The starting design is an antibody Fv that has no confidently predicted position on its target, a glutaredoxin domain-containing protein. Every structure and every effect on binding here comes from computation, not experiment.

Target: MKVEMYTLSTCPWCNKTKEFFKEKNIDFNYIDYDLADDEEKKRIIADMRQSAGQTSFPFVKIDDEVVVGYDIDKYEELIAKAS

Starting design: VH: QVQLQQSGADLVRPGASVKLSCTASGFTIKNQDMHWVKQRPEQGLEWIGRILPFYNEQKYAPKFQDKATLTADTSSNTAYLQLSSLTSEDTAVYYCGRLNYNPSWGQGTTLTVSS VL: DIVMTQSQKLMSTSVGDRVSITCKASQIVRVGIAWYQQKPGQSPKPLIYLASLLDTGVPDRFTGSGSGTDFTLTINNVQSDDLADYFCLQAHVDSATFGAGTKLELK

A model of the two together, with the target as the first chain:
Amino acid sequence: MKVEMYTLSTCPWCNKTKEFFKEKNIDFNYIDYDLADDEEKKRIIADMRQSAGQTSFPFVKIDDEVVVGYDIDKYEELIAKAS
Amino acid sequence: QVQLQQSGADLVRPGASVKLSCTASGFTIKNQDMHWVKQRPEQGLEWIGRILPFYNEQKYAPKFQDKATLTADTSSNTAYLQLSSLTSEDTAVYYCGRLNYNPSWGQGTTLTVSS
Amino acid sequence: DIVMTQSQKLMSTSVGDRVSITCKASQIVRVGIAWYQQKPGQSPKPLIYLASLLDTGVPDRFTGSGSGTDFTLTINNVQSDDLADYFCLQAHVDSATFGAGTKLELK
């Protein structure tokens, strides 16, 4: 199972999302949008718009599925589907 | 299509309480910060507070700490602003909205407090 | 608390002009700010978020720029429909605060 995120470094919900996956012992990668350079910011926004039509954080990809926002119920649903 | 539908205009007496509603469609409020904002005719926008419906967690601007109560009903996808001990200073338009990340606003509710 | 200051309360312009409205934060706003347009009797309309991203349906003659504490909304080729109040807002750190607004009117 592959978990990737776009986050904001100061966003409490982004931190709670990282904590959720850590507590489940699920590895994940993330990029803090607010710490990225301008070129990477444009790429991240383009990806978010293309994959979900939204630019909200946290932005979570679990395999081929996108969850926009902190949504534990949806994270657990997709984790169960992948196992 | 994202929409925030607010309750209709209300006329109330001083000393009363009122509960304003804000119903969302096109997204689920459970997963969003829901904000309330006050605007008097000759003043700018004042932030009242926000609620995180998933946690039932509120934060209020100091001015509104003893005036406003924010609640939410995730089953009806509706956020509420209750205002207590109404005075003429509470006469305003009240907006609900998402302000973080993916902004949208309701149409506003006009509250008139008059004896 | 982060104070958002719009130093110009009123700006006079002409159709076709380029106008820049400024907003200063009392502390660094790392993720950027939003800009809103408001006309009398209407709710605030989002224009720009995350300092520079246009909201859906906003004409590209609106641009947002800046970072840290200093932010600018630029309107190129001003149209009569752009005459409104403009507010900056931060809402990415704990609470939300608004600038007092800048009114754009015809000369």
């Amino acid at each position: 199972m592959k978990v990737e995120m776009y986050t904001l470094s100061t966003c409490p919900w982004c931190n709670k999302t990282k904590e959720f996956f850590k507590e489940k012992n699920i590895d994940f990668n993330y990029i803090d949008y607010d710490l990225a350079d301008d070129e990477e910011k444009k790429r991240i926004i383009a990806d978010m718009r293309q994959s979900a039509g939204q630019t909200s954080f946290p932005f979570v990809k679990i395999d081929d599925e996108v969850v926009v926002g902190y949504d534990i119920d949806k994270y657990e649903e997709l984790i169960a589907k992948a196992s | 299509q994202v929409q925030l539908q607010q309750s209709g205009a209300d006329l109330v007496r001083p000393g009363a309480s009122v509960k304003l509603s804000c119903t969302a469609s096109g997204f689920t409020i459970k997963n969003q910060d829901m904000h309330w904002v006050k605007q008097r005719p000759e003043q700018g926008l004042e932030w009242i507070g926000r609620i995180l419906p998933f946690y039932n967690e509120q934060k209020y601007a100091p001015k509104f700490q003893d005036k406003a109560t924010l609640t939410a009903d995730t089953s009806s996808n509706t956020a509420y602003l209750q205002l207590s001990s109404l005075t003429s200073e509470d006469t305003a338009v009240y907006y609900c909205g998402r302000l973080n990340y993916n902004p949208s606003w309701g149409q506003g509710t006009t509250l008139t407090v008059s004896s | 608390d982060i104070v958002m200051t719009q130093s110009q309360k009123l700006m006079s312009t002409s159709v076709g002009d380029r106008v820049s409205i400024t907003c200063k934060a009392s502390q660094i706003v790392r993720v950027g700010i939003a800009w809103y347009q408001q006309k009398p009797g209407q709710s605030p309309k989002p224009l720009i978020y995350l300092a520079s991203l246009l909201d859906t349906g906003v004409p590209d003659r609106f641009t947002g720029s800046g970072s840290g504490t200093d932010f600018t909304l630029t309107i190129n080729n001003v149209q009569s429909d752009d005459l409104a109040d403009y507010f900056c807002l931060q809402a990415h750190v704990d609470s939300a605060t608004f600038g007092a607004g800048t009114k754009l009117e015809l000369k």

Numbering runs sequentially along each chain. Binder residues are marked VH or VL, and unmarked residues are the target's. The baseline is the best design so far.

Problem: Is VL Val93 to Gln, in CDR-L3, a favourable change? The valine has no reliable contacts to go on.

Solution: Yes, it is predicted to be favourable, and becomes the baseline. The glutamine rests against Thr10, a polar loop residue that may suit its longer, polar side chain.

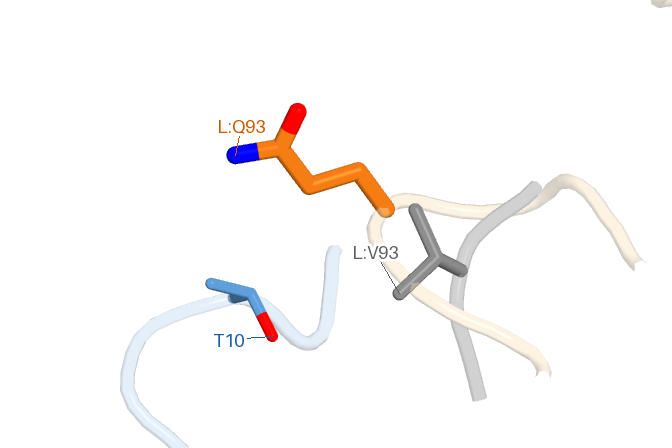
VL Val93 to Gln beside Thr10, with the old side chain gray, the new one orange and the target blue. Throughout, dashed lines are the polar contacts of just the one model drawn; only those that persist from model to model count as bonds in the text.

Problem: VH Asp33, in CDR-H1, grazes Trp13. Claim: VH Asp33 to Asn binds better than the baseline. Agree or disagree?

Solution: Disagree; predicted binding is far worse, and the pose becomes uncertain. The charge may matter, but so light a contact does not explain the loss.

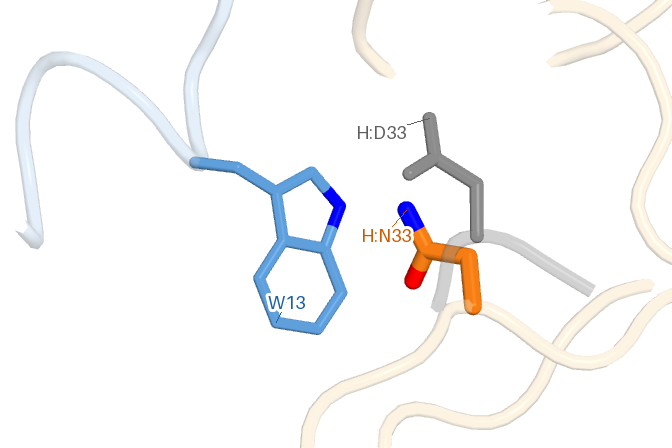
VH Asp33 to Asn beside Trp13.

Problem: VH Phe54 lies against Trp13. VH Tyr55 touches Trp13, Lys16 and Tyr70, hydrogen-bonding to the last. VH Tyr101 meets Leu8 and Cys11, and VL Gln93 meets Thr10. Do VH Phe54 to Leu, VH Tyr55 to Phe, VH Tyr101 to Met and VL Gln93 to Glu together improve or spoil binding?

Solution: They spoil it in the model, leaving no dependable pose. Two aromatic rings disappear, but no single mutation can be blamed.

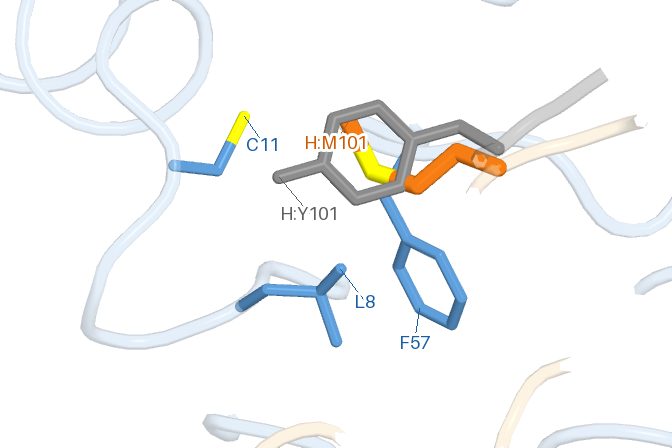
VH Tyr101 to Met with Leu8, Cys11 and Phe57.

Problem: VH Lys30 brushes Trp13 and Asp73, and VL Leu54 brushes Arg49. Is it favourable to combine VH Lys30 to His and VL Leu54 to Tyr with VH Tyr55 to Phe and VH Tyr101 to Arg?

Solution: No, the prediction is strongly unfavourable, with no settled pose. Arginine may sit poorly by nonpolar Leu8 and Cys11, though this round cannot isolate that.

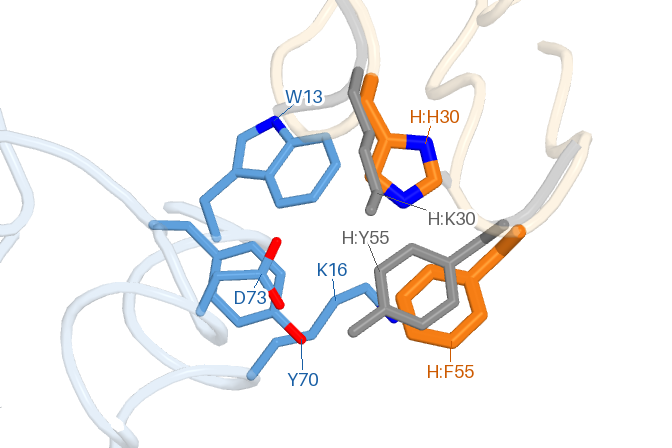
VH Tyr55 to Phe and VH Lys30 to His, laid onto the earlier pose, with Trp13, Lys16, Tyr70 and Asp73.

Problem: VL Val31 touches Asp34, and framework residue VL Tyr49 hydrogen-bonds to Thr55. Does a variant with VL Val31 to Ala, VL Tyr49 to Arg, VH Tyr55 to Arg and VH Tyr101 to His beat the baseline?

Solution: No; it is expected to bind worse, and cannot be placed reliably. Three tyrosines go at once, so lost packing is plausible.

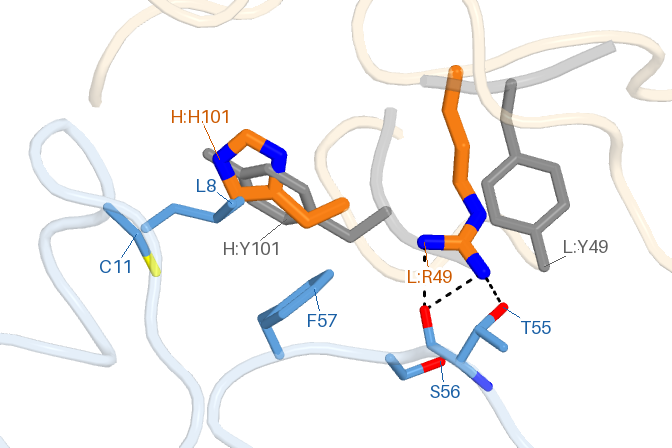
VH Tyr101 to His and VL Tyr49 to Arg with Leu8, Cys11, Thr55, Ser56 and Phe57.

Problem: Does VH Tyr55 to Phe alone improve or spoil binding? This CDR-H2 tyrosine packs against Trp13, Lys16 and Tyr70, and hydrogen-bonds to Tyr70.

Solution: It greatly improves computed binding and is carried forward. The ring keeps all three neighbours without the hydrogen bond. VH Tyr101 gains contact with Phe57 as VL Leu50 loses it, and VL His92 gains a backbone hydrogen bond with Thr10. The site seems to prefer a plain ring, whose benefit was masked in the earlier combinations.

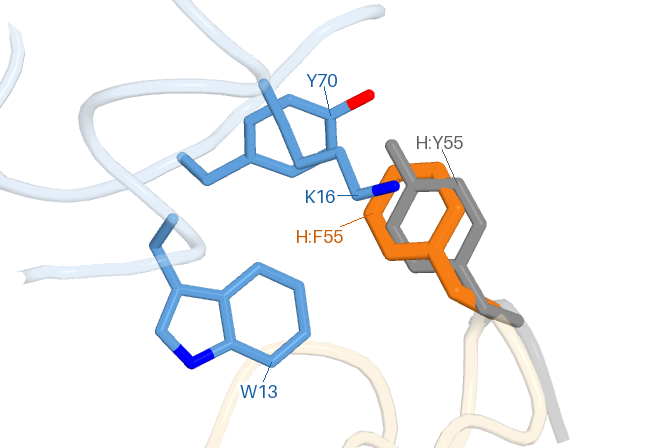
VH Tyr55 to Phe with Trp13, Lys16 and Tyr70.

Problem: Next door, VH Phe54 now lies against both Trp13 and Tyr70. Is VH Phe54 to Val favourable?

Solution: No, it is modelled as highly unfavourable, and confidence in the pose is lost. Valine is probably too small to cover both aromatic partners.

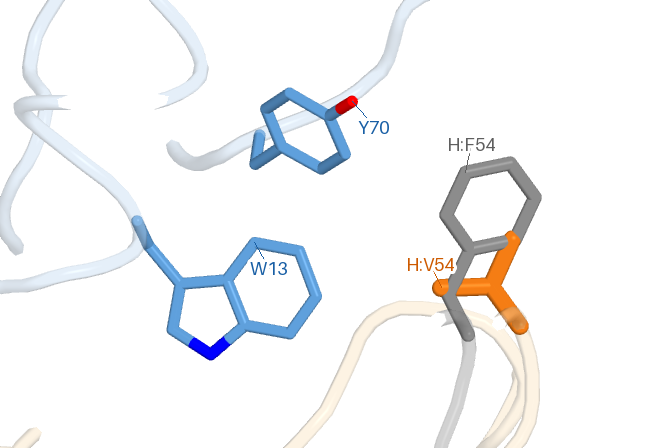
VH Phe54 to Val with Trp13 and Tyr70.

Problem: VL Leu53, in CDR-L2, packs against Ile45 and Thr55. Claim: VL Leu53 to Ser binds better. Agree or disagree?

Solution: Disagree; it is predicted to bind much worse. Serine only skims Arg49, and a new hydrogen bond from VH Asn102 to Gln54 does not compensate. Helical Ile45 apparently needs a hydrophobic partner.

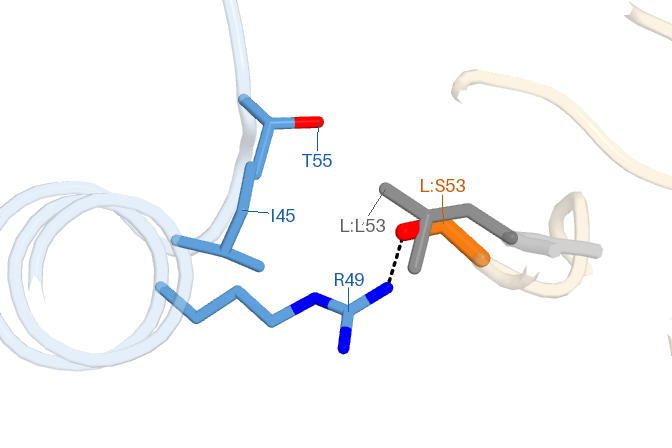
VL Leu53 to Ser with Ile45, Arg49 and Thr55.

Problem: Back at Trp13 and Tyr70, does VH Phe54 to Ile improve or spoil binding?

Solution: It badly spoils predicted binding and leaves the pose in doubt. Isoleucine is larger than valine and still hydrophobic, so the flat aromatic face seems to be what counts.

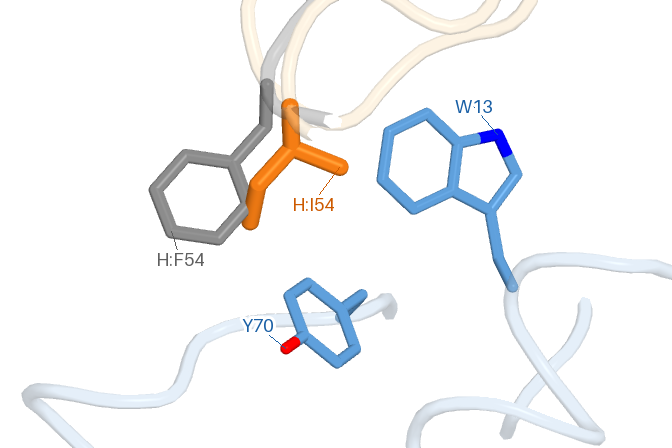
VH Phe54 to Ile, laid onto the earlier pose, with Trp13 and Tyr70.

Problem: VH Glu57 forms a salt bridge with Lys16, and VH Tyr101 touches Ser56 and Phe57. VL Val31 meets Leu8 and Asp34, while VL Tyr49 bonds to Thr55. Are VH Glu57 to Tyr, VH Tyr101 to Phe, VL Val31 to Leu and VL Tyr49 to Phe jointly favourable?

Solution: No, they are computed to be very unfavourable, with no trustworthy pose. Losing the groups behind the salt bridge and the Thr55 bond may contribute.

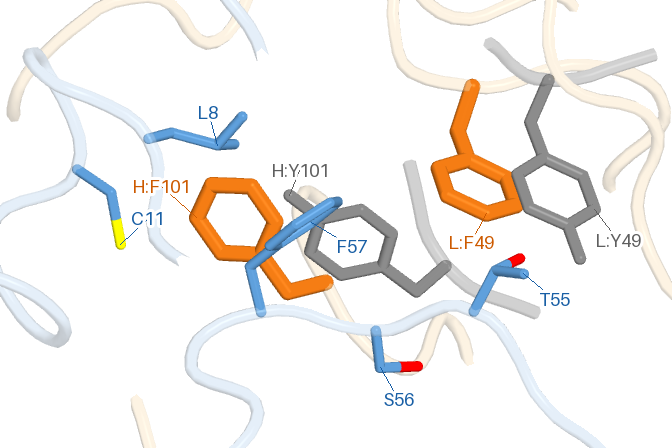
VH Tyr101 to Phe and VL Tyr49 to Phe with Leu8, Cys11, Thr55, Ser56 and Phe57.

Problem: VH Phe55 nestles against Trp13, Lys16 and Tyr70. Claim: VH Phe55 to Val outdoes the baseline. Agree or disagree?

Solution: Disagree; expected binding falls sharply, and the placement is uncertain. A short, branched side chain probably cannot reach all three.

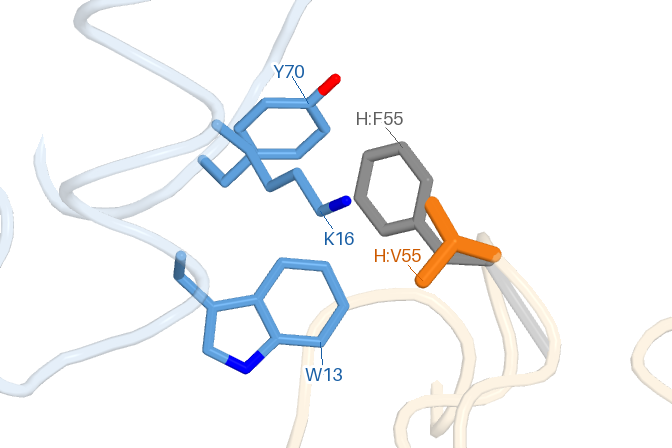
VH Phe55 to Val, laid onto the earlier pose, with Trp13, Lys16 and Tyr70.

Problem: Among those same neighbours, does VH Phe55 to Met improve or spoil binding?

Solution: It spoils modelled binding severely, again without a firm pose. Methionine offers length and hydrophobicity, which suggests that the rigid ring is what is missing.

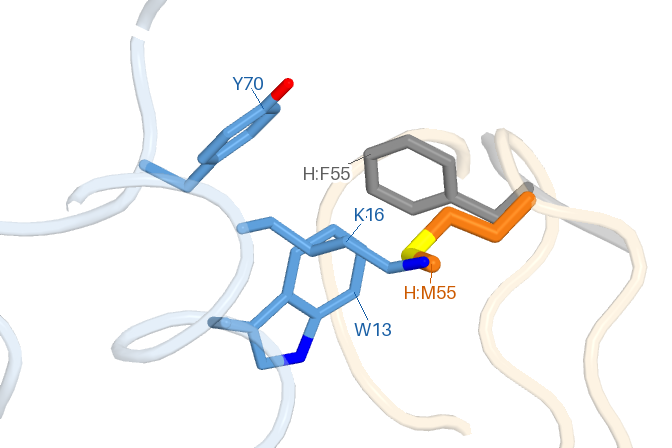
VH Phe55 to Met, laid onto the earlier pose, with Trp13, Lys16 and Tyr70.

Problem: VH Glu57, in CDR-H2, pairs with the charge of Lys16. Is VH Glu57 to Ala favourable?

Solution: No, it is predicted to be very harmful. Alanine makes no lasting contact with the target, so the salt bridge appears important.

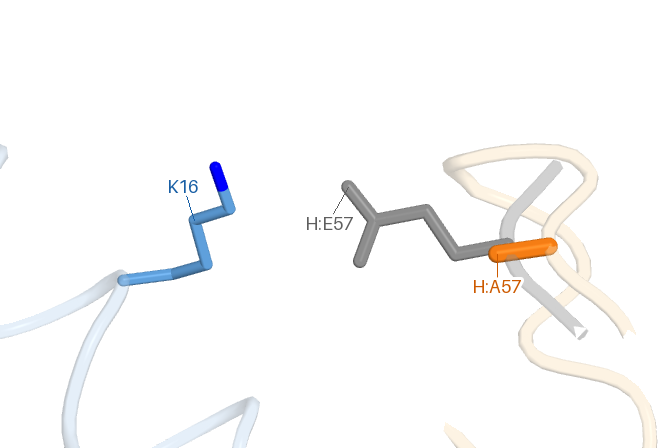
VH Glu57 to Ala beside Lys16.

Problem: VH Tyr101, in CDR-H3, lies against Ser56 and Phe57. VL His92 has a backbone hydrogen bond with Thr10, while VL Gly32 and VL Asp94 make no consistent contact. Do VH Tyr101 to Glu, VL Gly32 to Phe, VL His92 to Tyr and VL Asp94 to Asn together beat the baseline?

Solution: Yes; predicted binding is far better, and all four are kept. VH Glu101 touches Ser56 and hydrogen-bonds to the Phe57 backbone. VL Phe32 packs against Leu8 and Asp34, VL Tyr92 against Thr10, and VL Asn94 against Pro12. VL Val31 leaves Leu8, but VH Asn102 bonds to Ser56, and VL Arg30 gains a hydrogen bond to Ser9 and a salt bridge with Asp34. Engaging two idle positions probably helps, though the credit belongs to the set.

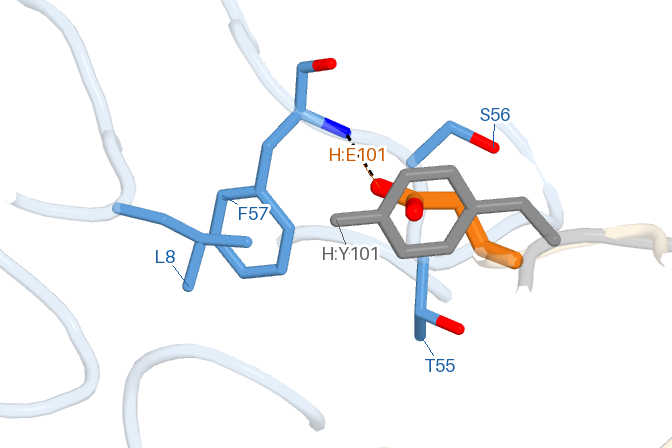
VH Tyr101 to Glu with Leu8, Thr55, Ser56 and Phe57.

Problem: VH Asn31 touches Trp13 and Tyr70, bonding to the latter's backbone, and VH Asp33 now hydrogen-bonds to Trp13. VH Phe55 keeps its three neighbours, and VL Gln93 grazes Thr10. Do VH Asn31 to Arg, VH Asp33 to Ile, VH Phe55 to Tyr and VL Gln93 to His improve or spoil binding?

Solution: They spoil computed binding heavily, so the baseline stays. New contacts do form: VH Arg31 makes a backbone hydrogen bond with Trp13, VH Ile33 meets Pro12 and Trp13, VH Tyr55 bonds to Tyr70, and VL His93 bonds to Thr10 while touching Leu8, Cys11 and Pro12. However, the hydrogen bonds of VH Asn31 and VH Asp33 vanish, and VH Glu101 trades Ser56 and Phe57 for Leu8. Those losses may outweigh the gains.

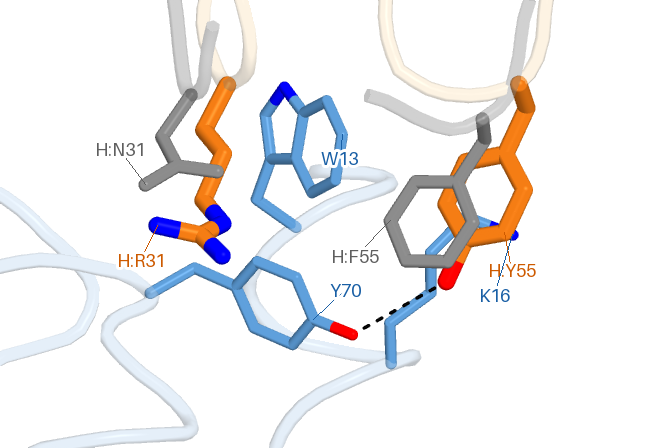
VH Phe55 to Tyr and VH Asn31 to Arg with Trp13, Lys16 and Tyr70.

The best design comes from round 14, with a confident interface and far better predicted binding than the start. It carries VH Phe55 and Glu101, and VL Phe32, Tyr92, Gln93 and Asn94.

Final design: VH: QVQLQQSGADLVRPGASVKLSCTASGFTIKNQDMHWVKQRPEQGLEWIGRILPFFNEQKYAPKFQDKATLTADTSSNTAYLQLSSLTSEDTAVYYCGRLNENPSWGQGTTLTVSS VL: DIVMTQSQKLMSTSVGDRVSITCKASQIVRVFIAWYQQKPGQSPKPLIYLASLLDTGVPDRFTGSGSGTDFTLTINNVQSDDLADYFCLQAYQNSATFGAGTKLELK

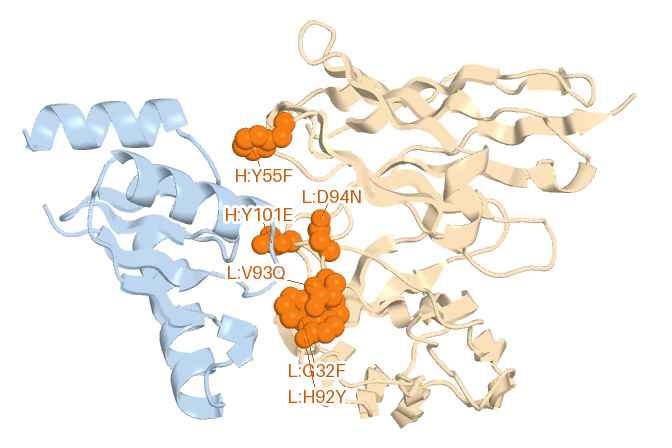
The final complex, with the target pale blue, the binder pale orange and the changed side chains as orange spheres.

What does this target want? The predictions favour phenylalanines at VH 54 and 55 against Trp13 and Tyr70, aspartate at VH 33 beside Trp13, an acid at VH 57 for Lys16, and a hydrophobic side chain at VL 53 for Ile45. They also prefer glutamine to valine at VL 93. As a group, they favour glutamate at VH 101 by the Phe57 backbone, rings at VL 32 and 92 against Leu8 and Thr10, and asparagine at VL 94 by Pro12. VH Asn31, VL Arg30 and VL Tyr49 add polar contacts that were never tested singly. The predictions argue against non-aromatic replacements at VH 54 or 55, a hydroxyl at VH 55, removing the acids at VH 33 or 57, and a small polar residue at VL 53.